Designing a minibinder against a CENP-V/GFA domain

The target is a CENP-V/GFA domain-containing protein from the fungal family Elsinoaceae, and the binder is a helical miniprotein of 87 residues.

Target sequence: MSDTQSSDETVTGSCLCKAVTYKATGTPMIKTICHCYNCRKASGGPMQGSSVYLKQQVAITGDSALKTYSDPATDSATPFNRLFCTGCGSQMFGWSPLAERMMGQQILAVNTGTLDREFVNAWTPTNEQYCETKGCWVPRLVGEEGMGRFKRSMMGDKAE

Starting binder sequence: GREKRIAYLFREIKNLAKHLKEEVDDPDQELTPSLAVRMYMLKQKHKNFAKIFEGVEGEEYDELYDFMKDVIKRMKKFLKRVARKAQ

This is the structural model for those sequences.
């Protein structure tokens, strides 16, 4: 089956109060679930899903309502920047200066829960990270062979 | 600090290259979205190697760079093999 997504595909999303909206065009680099404790604390959920885009694929409106929390507690000892709406608290985006340095391009993670209804309901991850800290009551979310499940980062050991 | 960051980057990139080599050398390996993105990541990190390890010297860094180059060659062979199977 084709793994090529339409480059014309557009998805939209917003924070809870709609002060921040965005439009993402084209195929994300990665669609991933992260089970690390930081993502769980930041989202307030058992995990955090995100679509990782080149920053130019994402057009943000109302970005004056966004604030950054620079999360210092990372494996790389460099901050992960988490953007949230000051009006309603929605965790919207994330990015890493280190990741951008390594990849040579600007990258933005768009949190899956912020996608508008029609897009969030069709969203499917291809990668599942930090599975070693996945809650035991959460089933495997990326289930088929050839899909990426990792004990920690995507650069490391695979999970069962 | 800087030394902790460099040690982390070296280990993670080495692990990525090692895992990719094992996967692309497997004749039964299919091209999946997860594999494709990780192959892209290795190419970009190889391209940006000097920037990533700016100001750092040592035999182990030269060896990692050469290892990544070898894995990238293997990735190209893998892609040709997958393309032939799809015909």
């Amino acid at each position: 089956m084709s793994d090529t997504q339409s480059s014309d595909e557009t998805v939209t999303g917003s924070c809870l109060c709609k002060a921040v909206t965005y439009k993402a065009t084209g195929t994300p680099m990665i669609k991933t679930i992260c089970h690390c404790y930081n993502c769980r604390k930041a989202s307030g959920g058992p995990m955090q899903g995100s679509s990782v885009y080149l920053k130019q694929q994402v057009a943000i409106t109302g970005d004056s309502a966004l604030k950054t929390y620079s999360d210092p507690a990372t494996d790389s000892a460099t901050p992960f920047n988490r953007l949230f709406c000051t009006g309603c608290g929605s965790q919207m985006f994330g990015w890493s200066p280190l990741a951008e340095r390594m990849m040579g391009q600007q990258i933005l993670a768009v949190n899956t829960g912020t996608l508008d209804r029609e897009f969030v309901n069709a969203w499917t991850p291809t990668n599942e990270q930090y599975c070693e800290t996945k809650g035991c009551w959460v089933p495997r979310l990326v289930g088929e062979e050839g899909m990426g499940r990792f004990k920690r980062s995507m650069m490391g050991d695979k999970a069962e | 600090g800087r030394e902790k960051r460099i040690a982390y980057l070296f280990r993670e990139i080495k692990n990525l290259a090692k895992h990719l080599k094992e996967e692309v050398d497997d004749p039964d390996q299919e091209l999946t979205p997860s594999l494709a993105v990780r192959m892209y990541m290795l190419k970009q990190k190889h391209k940006n190697f000097a920037k990533i390890f700016e100001g750092v010297e040592g035999e182990e860094y030269d060896e990692l760079y050469d290892f990544m180059k070898d894995v990238i060659k293997r990735m190209k062979k893998f892609l040709k093999r997958v393309a032939r199977k799809a015909q």

The site on the target includes a helix bearing Leu98, Arg101, Met102 and Met103, strand residues Met29, Ile30 and Asn127, and loops that include Asp75 to Thr78 and Ser153 to Lys158. The binder meets it mainly with two helices. All structures and outcomes here come from a prediction model's assessment of the interface, not from measurement. Each round makes replacements in the best binder so far, the template, and is compared with it.

What happens with p.Glu3Lys/p.Asn48Gln? Predicted binding is greatly reduced. Binder Glu3 has no stable contact with the target, while Asn48, on the second helix, hydrogen-bonds to the backbone of target Met102. The variant cannot be placed reliably, and this round cannot separate the charge reversal from the longer amide. The template stays.

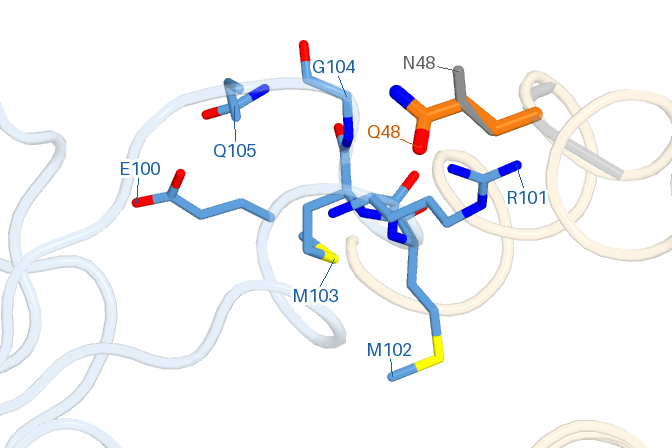
The p.Asn48Gln replacement near target Met102 and Met103, with the variant laid onto the template's pose, the old side chain gray, the new one orange and target residues blue. Throughout, dashed lines are the polar contacts of just the one model drawn; the text counts only contacts that most of the models share.

How does p.Phe49Arg fare? It is far less likely to bind, by the model, and is dropped. Phe49, on the second helix, makes no lasting target contact, so contacts do not explain why the pose becomes uncertain. Perhaps the ring supports the binder's own core, where a charge would be costly.

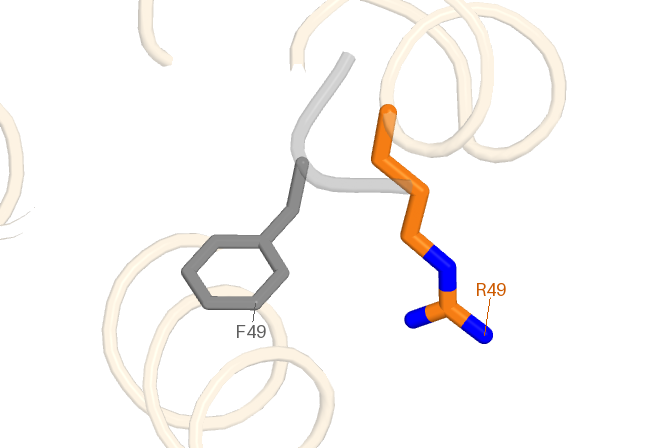
The p.Phe49Arg replacement, with no target residue close enough to be drawn.

What follows from p.Glu23Leu? Computed binding goes down sharply. Glu23, on the first helix, forms a salt bridge with target Lys158, which leucine cannot do. No dependable pose remains, suggesting that this charge pair helps anchor the helix. Glutamate is retained.

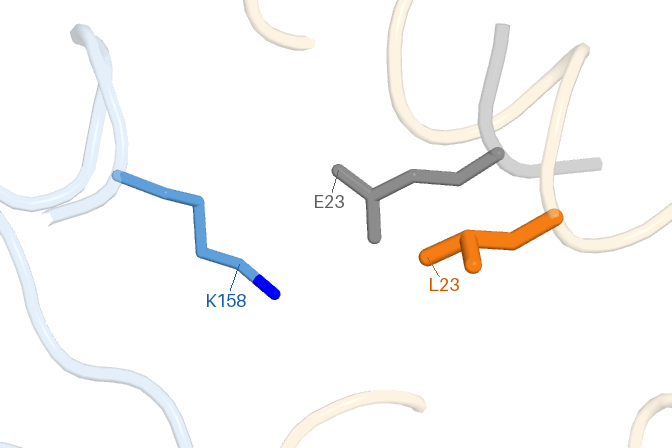
The p.Glu23Leu replacement beside target Lys158.

And p.Ser34Asn? Predicted binding is improved. Ser34, early in the second helix, hydrogen-bonds to target Asn127. Asparagine keeps that bond, adds one to the backbone of Thr126 and rests against Gly148 and Phe150, so its longer polar side chain seems to fill the space better. Elsewhere, binder His19 gains a bond to the backbone of target Gly156, and binder Met41 reaches target Met154. This becomes the template.

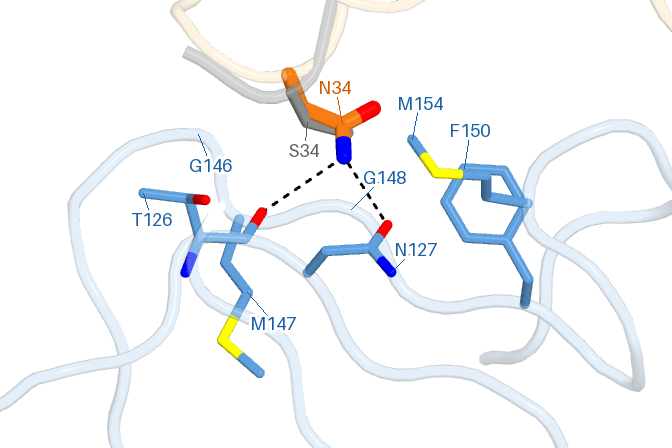
The p.Ser34Asn replacement among target Thr126, Asn127, Gly148 and Phe150.

What does p.His19Asn do? Predicted binding is essentially unchanged. His19, on the first helix, lies against target Gly156 and Asp157 and hydrogen-bonds to both. Asparagine instead bonds to the backbone of Met155 and Gly156, apparently an even trade. The template keeps histidine.

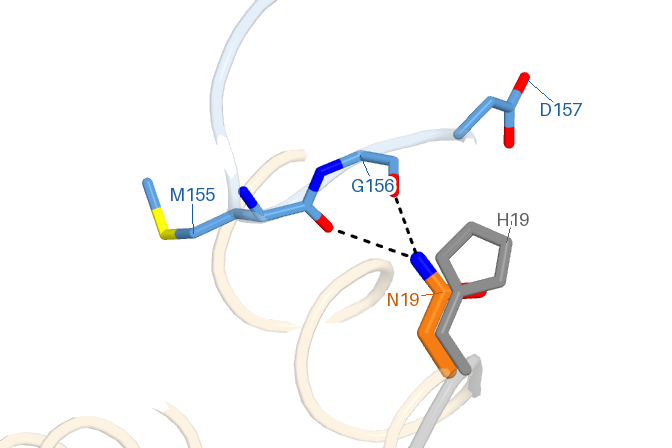
The p.His19Asn replacement beside target Met155, Gly156 and Asp157.

Where does p.Leu9Ala/p.Asn15Ser lead? Computed binding goes up a long way, and both replacements are carried forward. On the first helix, Leu9 leans on target Leu98 and Met102, whereas alanine only grazes Met102. Asn15 merely brushes target Met155 and Gly156, whereas serine hydrogen-bonds to the Met155 backbone. Binder Tyr8 also reaches target Leu98, and Asn48 gains a bond to the backbone of target Met103. Smaller side chains may let the helix settle better, but neither replacement can be credited alone.

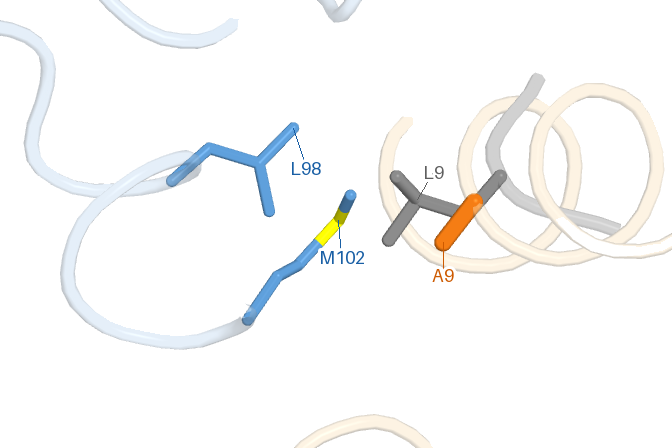
The p.Leu9Ala replacement facing target Leu98 and Met102.

What about p.Arg38Ala? The variant is much less likely to bind, by the model, and is set aside. Arg38, on the second helix, lies along target Phe150 and Met154 and hydrogen-bonds to the Met154 backbone. Alanine has neither the reach nor the polar tip, and the model finds no convincing pose. Those contacts seem to outweigh any repulsion between arginine and nearby target Lys158.

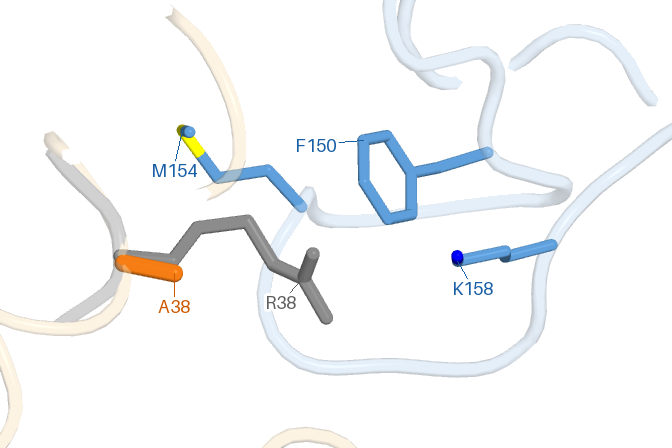
The p.Arg38Ala replacement near target Phe150, Met154 and Lys158, with the variant laid onto the template's pose.

What comes of p.Lys45Phe? This binder is more likely to bind, by the model. In the template, Lys45 on the second helix touches only target Met102. Phenylalanine nestles among Met102, Met103 and Met155, and binder Ile13 now meets Met102 too. Flexible, sulfur-containing methionines mould well around aromatic rings, which probably explains the gain. Phe45 joins the template.

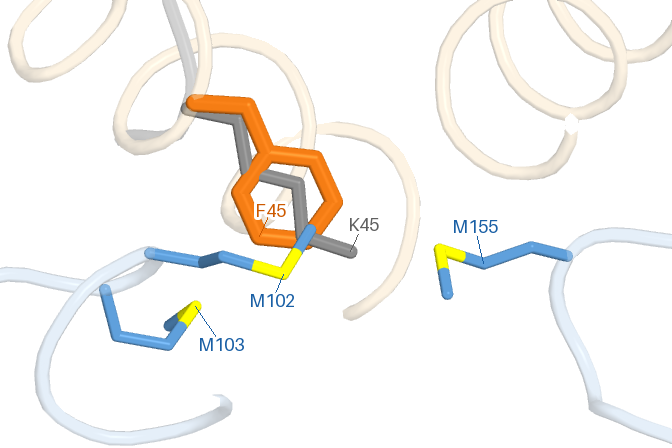
The p.Lys45Phe replacement among target Met102, Met103 and Met155.

Does p.Glu12Gln/p.Thr32Arg make a difference? Predicted binding is about the same, so the template stands. On the first helix, glutamine preserves Glu12's hydrogen bond to target Ser153 and its contact with Met155, suggesting that the charge is dispensable. In the binder's loop, Arg32 sits against target Gly146 just as threonine does.

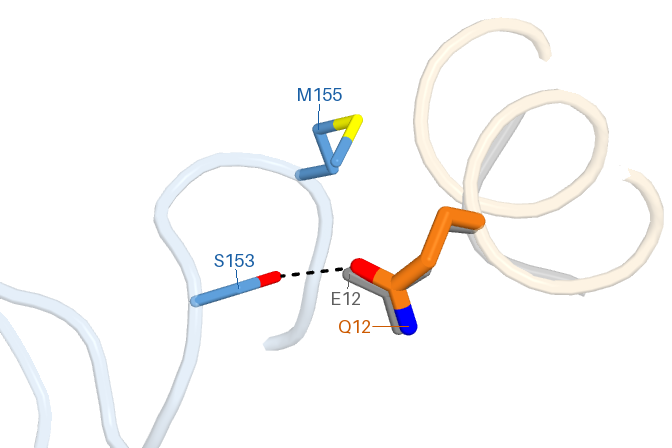
The p.Glu12Gln replacement beside target Ser153 and Met155.

How is p.Tyr8Gln/p.Gln44Trp received? Computed binding goes down steeply, and neither replacement is kept. Tyr8, on the first helix, covers target Asp75, Ser76 and Leu98, while Gln44, on the second, touches Met103. The variant has no trustworthy pose. Losing one ring could leave a gap, and adding another could crowd the interface; either or both may be responsible.

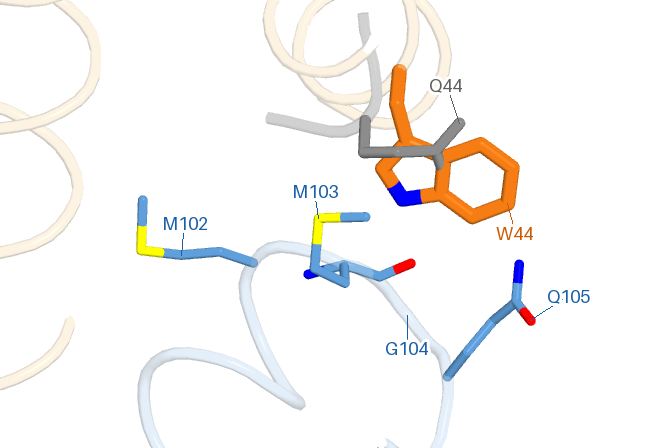
The p.Gln44Trp replacement near target Met102, Met103 and Gln105.

What is the effect of p.His19Tyr/p.Asn34Ser? Predicted binding is effectively unchanged. Tyr19 keeps the hydrogen bond to target Asp157 and lies over Gly156 and Asp157, though the bond to the Gly156 backbone goes. Ser34 still bonds to target Asn127 but gives up Gly148 and Phe150. Tyrosine may offset that loss, or Asn34 may matter less in this template, which remains as it is.

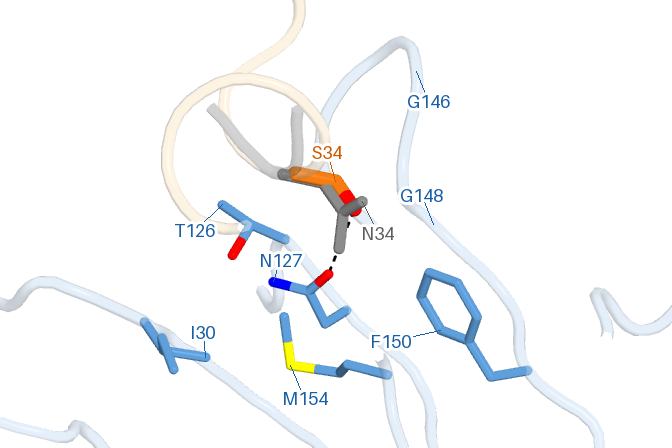
The p.Asn34Ser replacement near target Asn127, Gly148 and Phe150.

And if the replacement is p.Gln44Lys? Computed binding holds level. Lysine maintains glutamine's contact with target Met103 and adds a hydrogen bond to Gln105. An extra bond need not bring a gain, perhaps because water satisfies these polar groups equally well. Gln44 stays.

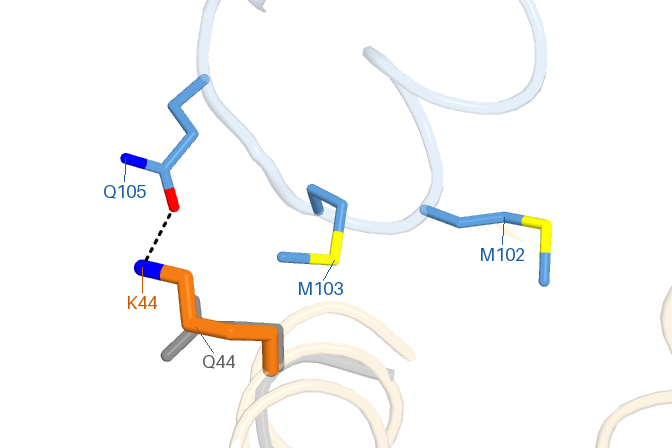
The p.Gln44Lys replacement beside target Met103 and Gln105.

What should we expect from p.Leu16Met/p.His19Asn? Predicted binding is heavily reduced, and the pair is discarded. Met16, on the first helix, retains leucine's contact and backbone-to-backbone hydrogen bond with target Met155. Asn19, however, loses histidine's bonds and only skims Gly156. Binder Ser15 loses its bond to target Met155, while binder Pro33 and Asn34 part from Thr126 and Gly148, respectively. Since Asn19 is tolerated in an earlier template, suspicion falls on Met16 or the combination, without proof.

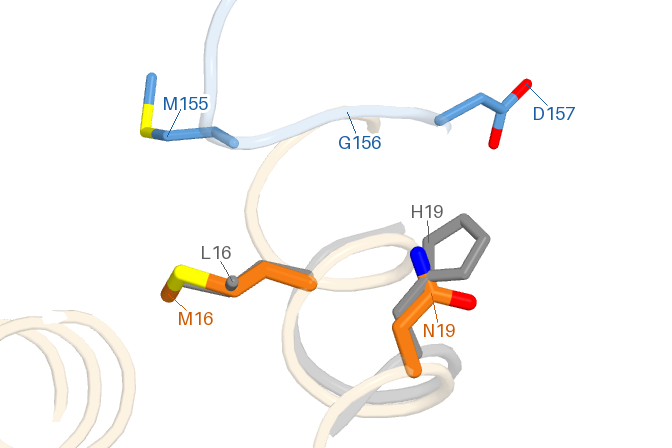
The p.Leu16Met/p.His19Asn replacements beside target Met155, Gly156 and Asp157.

How does p.His19Thr/p.Pro33Asn compare? The variant is about as likely to bind, by the model, and is not adopted. Thr19 forfeits histidine's hydrogen bonds and makes only glancing contact with target Met155 and Gly156. At the start of the second helix, Asn33 exchanges proline's contact with target Thr126 for a hydrogen bond to Glu144. Binder Glu23 also settles against target Lys158. Gains and losses may cancel.

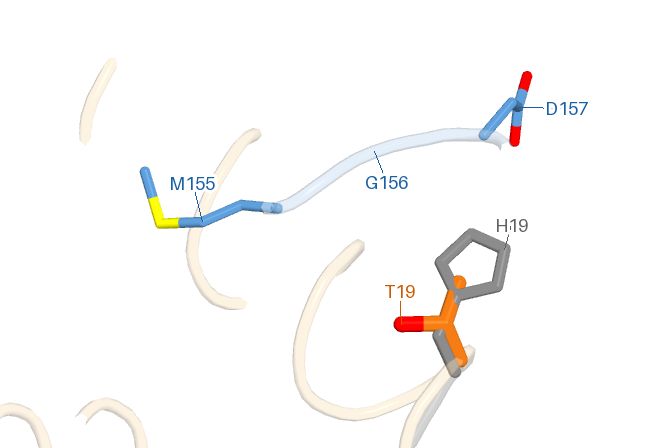
The p.His19Thr replacement near target Met155, Gly156 and Asp157.

What does p.Tyr8Asn bring? Computed binding goes down. Asparagine hydrogen-bonds to the backbone of target Asp75 and Ser76 and still touches Ser76, but lacks tyrosine's reach to Leu98. Binder Lys4 also loses touch with target Ala77. A broad ring seems to serve better here than a small amide, consistent with the round that includes Gln8. Tyrosine stays.

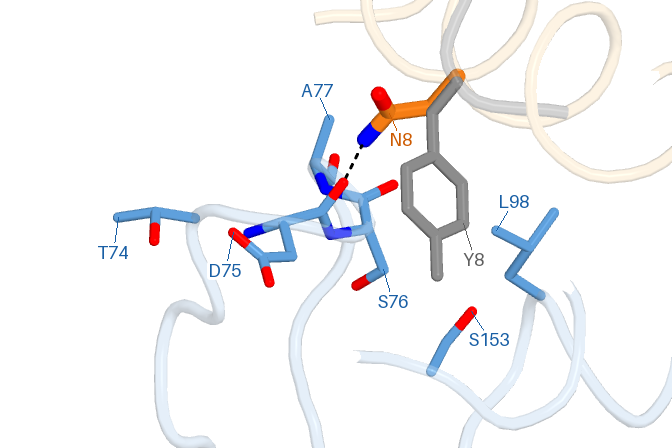
The p.Tyr8Asn replacement near target Asp75, Ser76 and Leu98.

What happens with p.Asn48Gln on its own? Predicted binding is practically unchanged, and asparagine is kept. Glutamine trades Asn48's hydrogen bonds to the backbone of target Met102 and Met103 for close contact with Met102 and Gly104. This hints that Lys3 contributes to the first round's drop, although the templates differ.

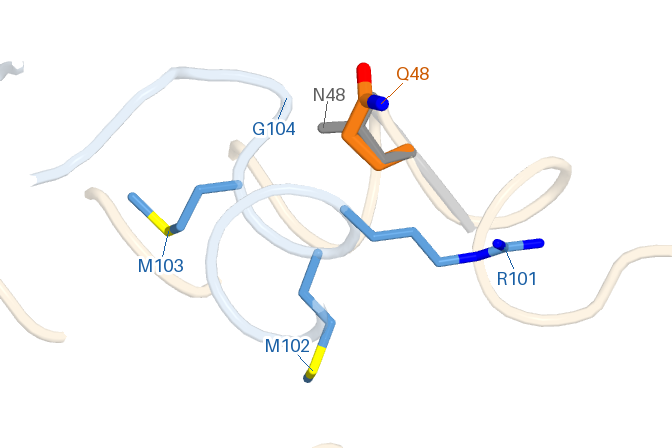
The p.Asn48Gln replacement beside target Met102, Met103 and Gly104.

And what of p.Asn48Asp? It is less likely to bind, by the model, and is not kept. Aspartate loses the bonds to target Met102 and Met103 and bonds to the Gly104 backbone instead. Since neutral glutamine also loses those bonds without penalty in this template, the likelier cause is the negative charge, poorly suited to backbone carbonyl oxygens near a helix end.

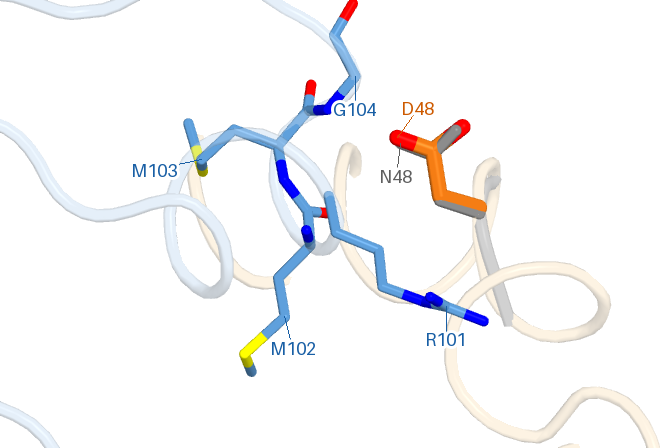
The p.Asn48Asp replacement beside target Met102, Met103 and Gly104.

The best design overall carries p.Leu9Ala/p.Asn15Ser/p.Ser34Asn/p.Lys45Phe. Its interface is modelled with confidence, and predicted binding is greatly improved over the start.

Final binder sequence: GREKRIAYAFREIKSLAKHLKEEVDDPDQELTPNLAVRMYMLKQFHKNFAKIFEGVEGEEYDELYDFMKDVIKRMKKFLKRVARKAQ

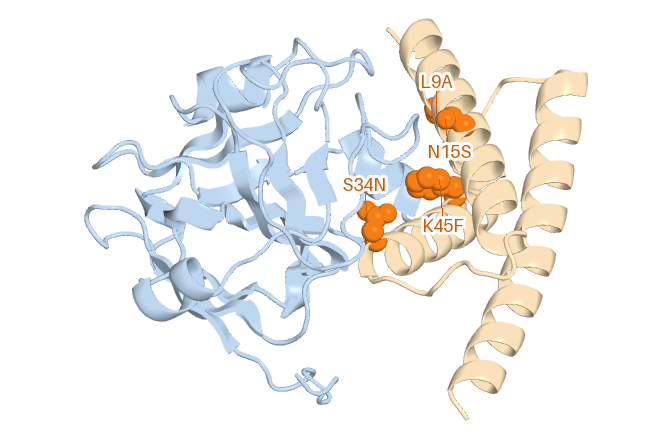
The whole final complex, with the target pale blue, the binder pale orange and the side chains that differ from the start as orange spheres.

What, then, does this target want from a binder? The predictions favor hydrophobic cover for its Met102, Met103 and Met155, supplied by binder Phe45 alongside Met41 and Leu16. Around that center they favor a broad ring at binder position 8, arginine at 38 against target Phe150 and Met154, and glutamate at 23 opposite target Lys158. Small residues at 9 and 15 are favored as a pair, a neutral amide suits 48, and asparagine helps at 34, at least in the starting design. Positions 12, 19, 32, 33 and 44 appear more accommodating, though several are tested only in pairs.

The predictions argue against shortening Tyr8 or Arg38, making position 23 hydrophobic, placing an acid at 48, combining Met16 with Asn19, or putting arginine in place of Phe49, even though that residue has no steady contact with the target.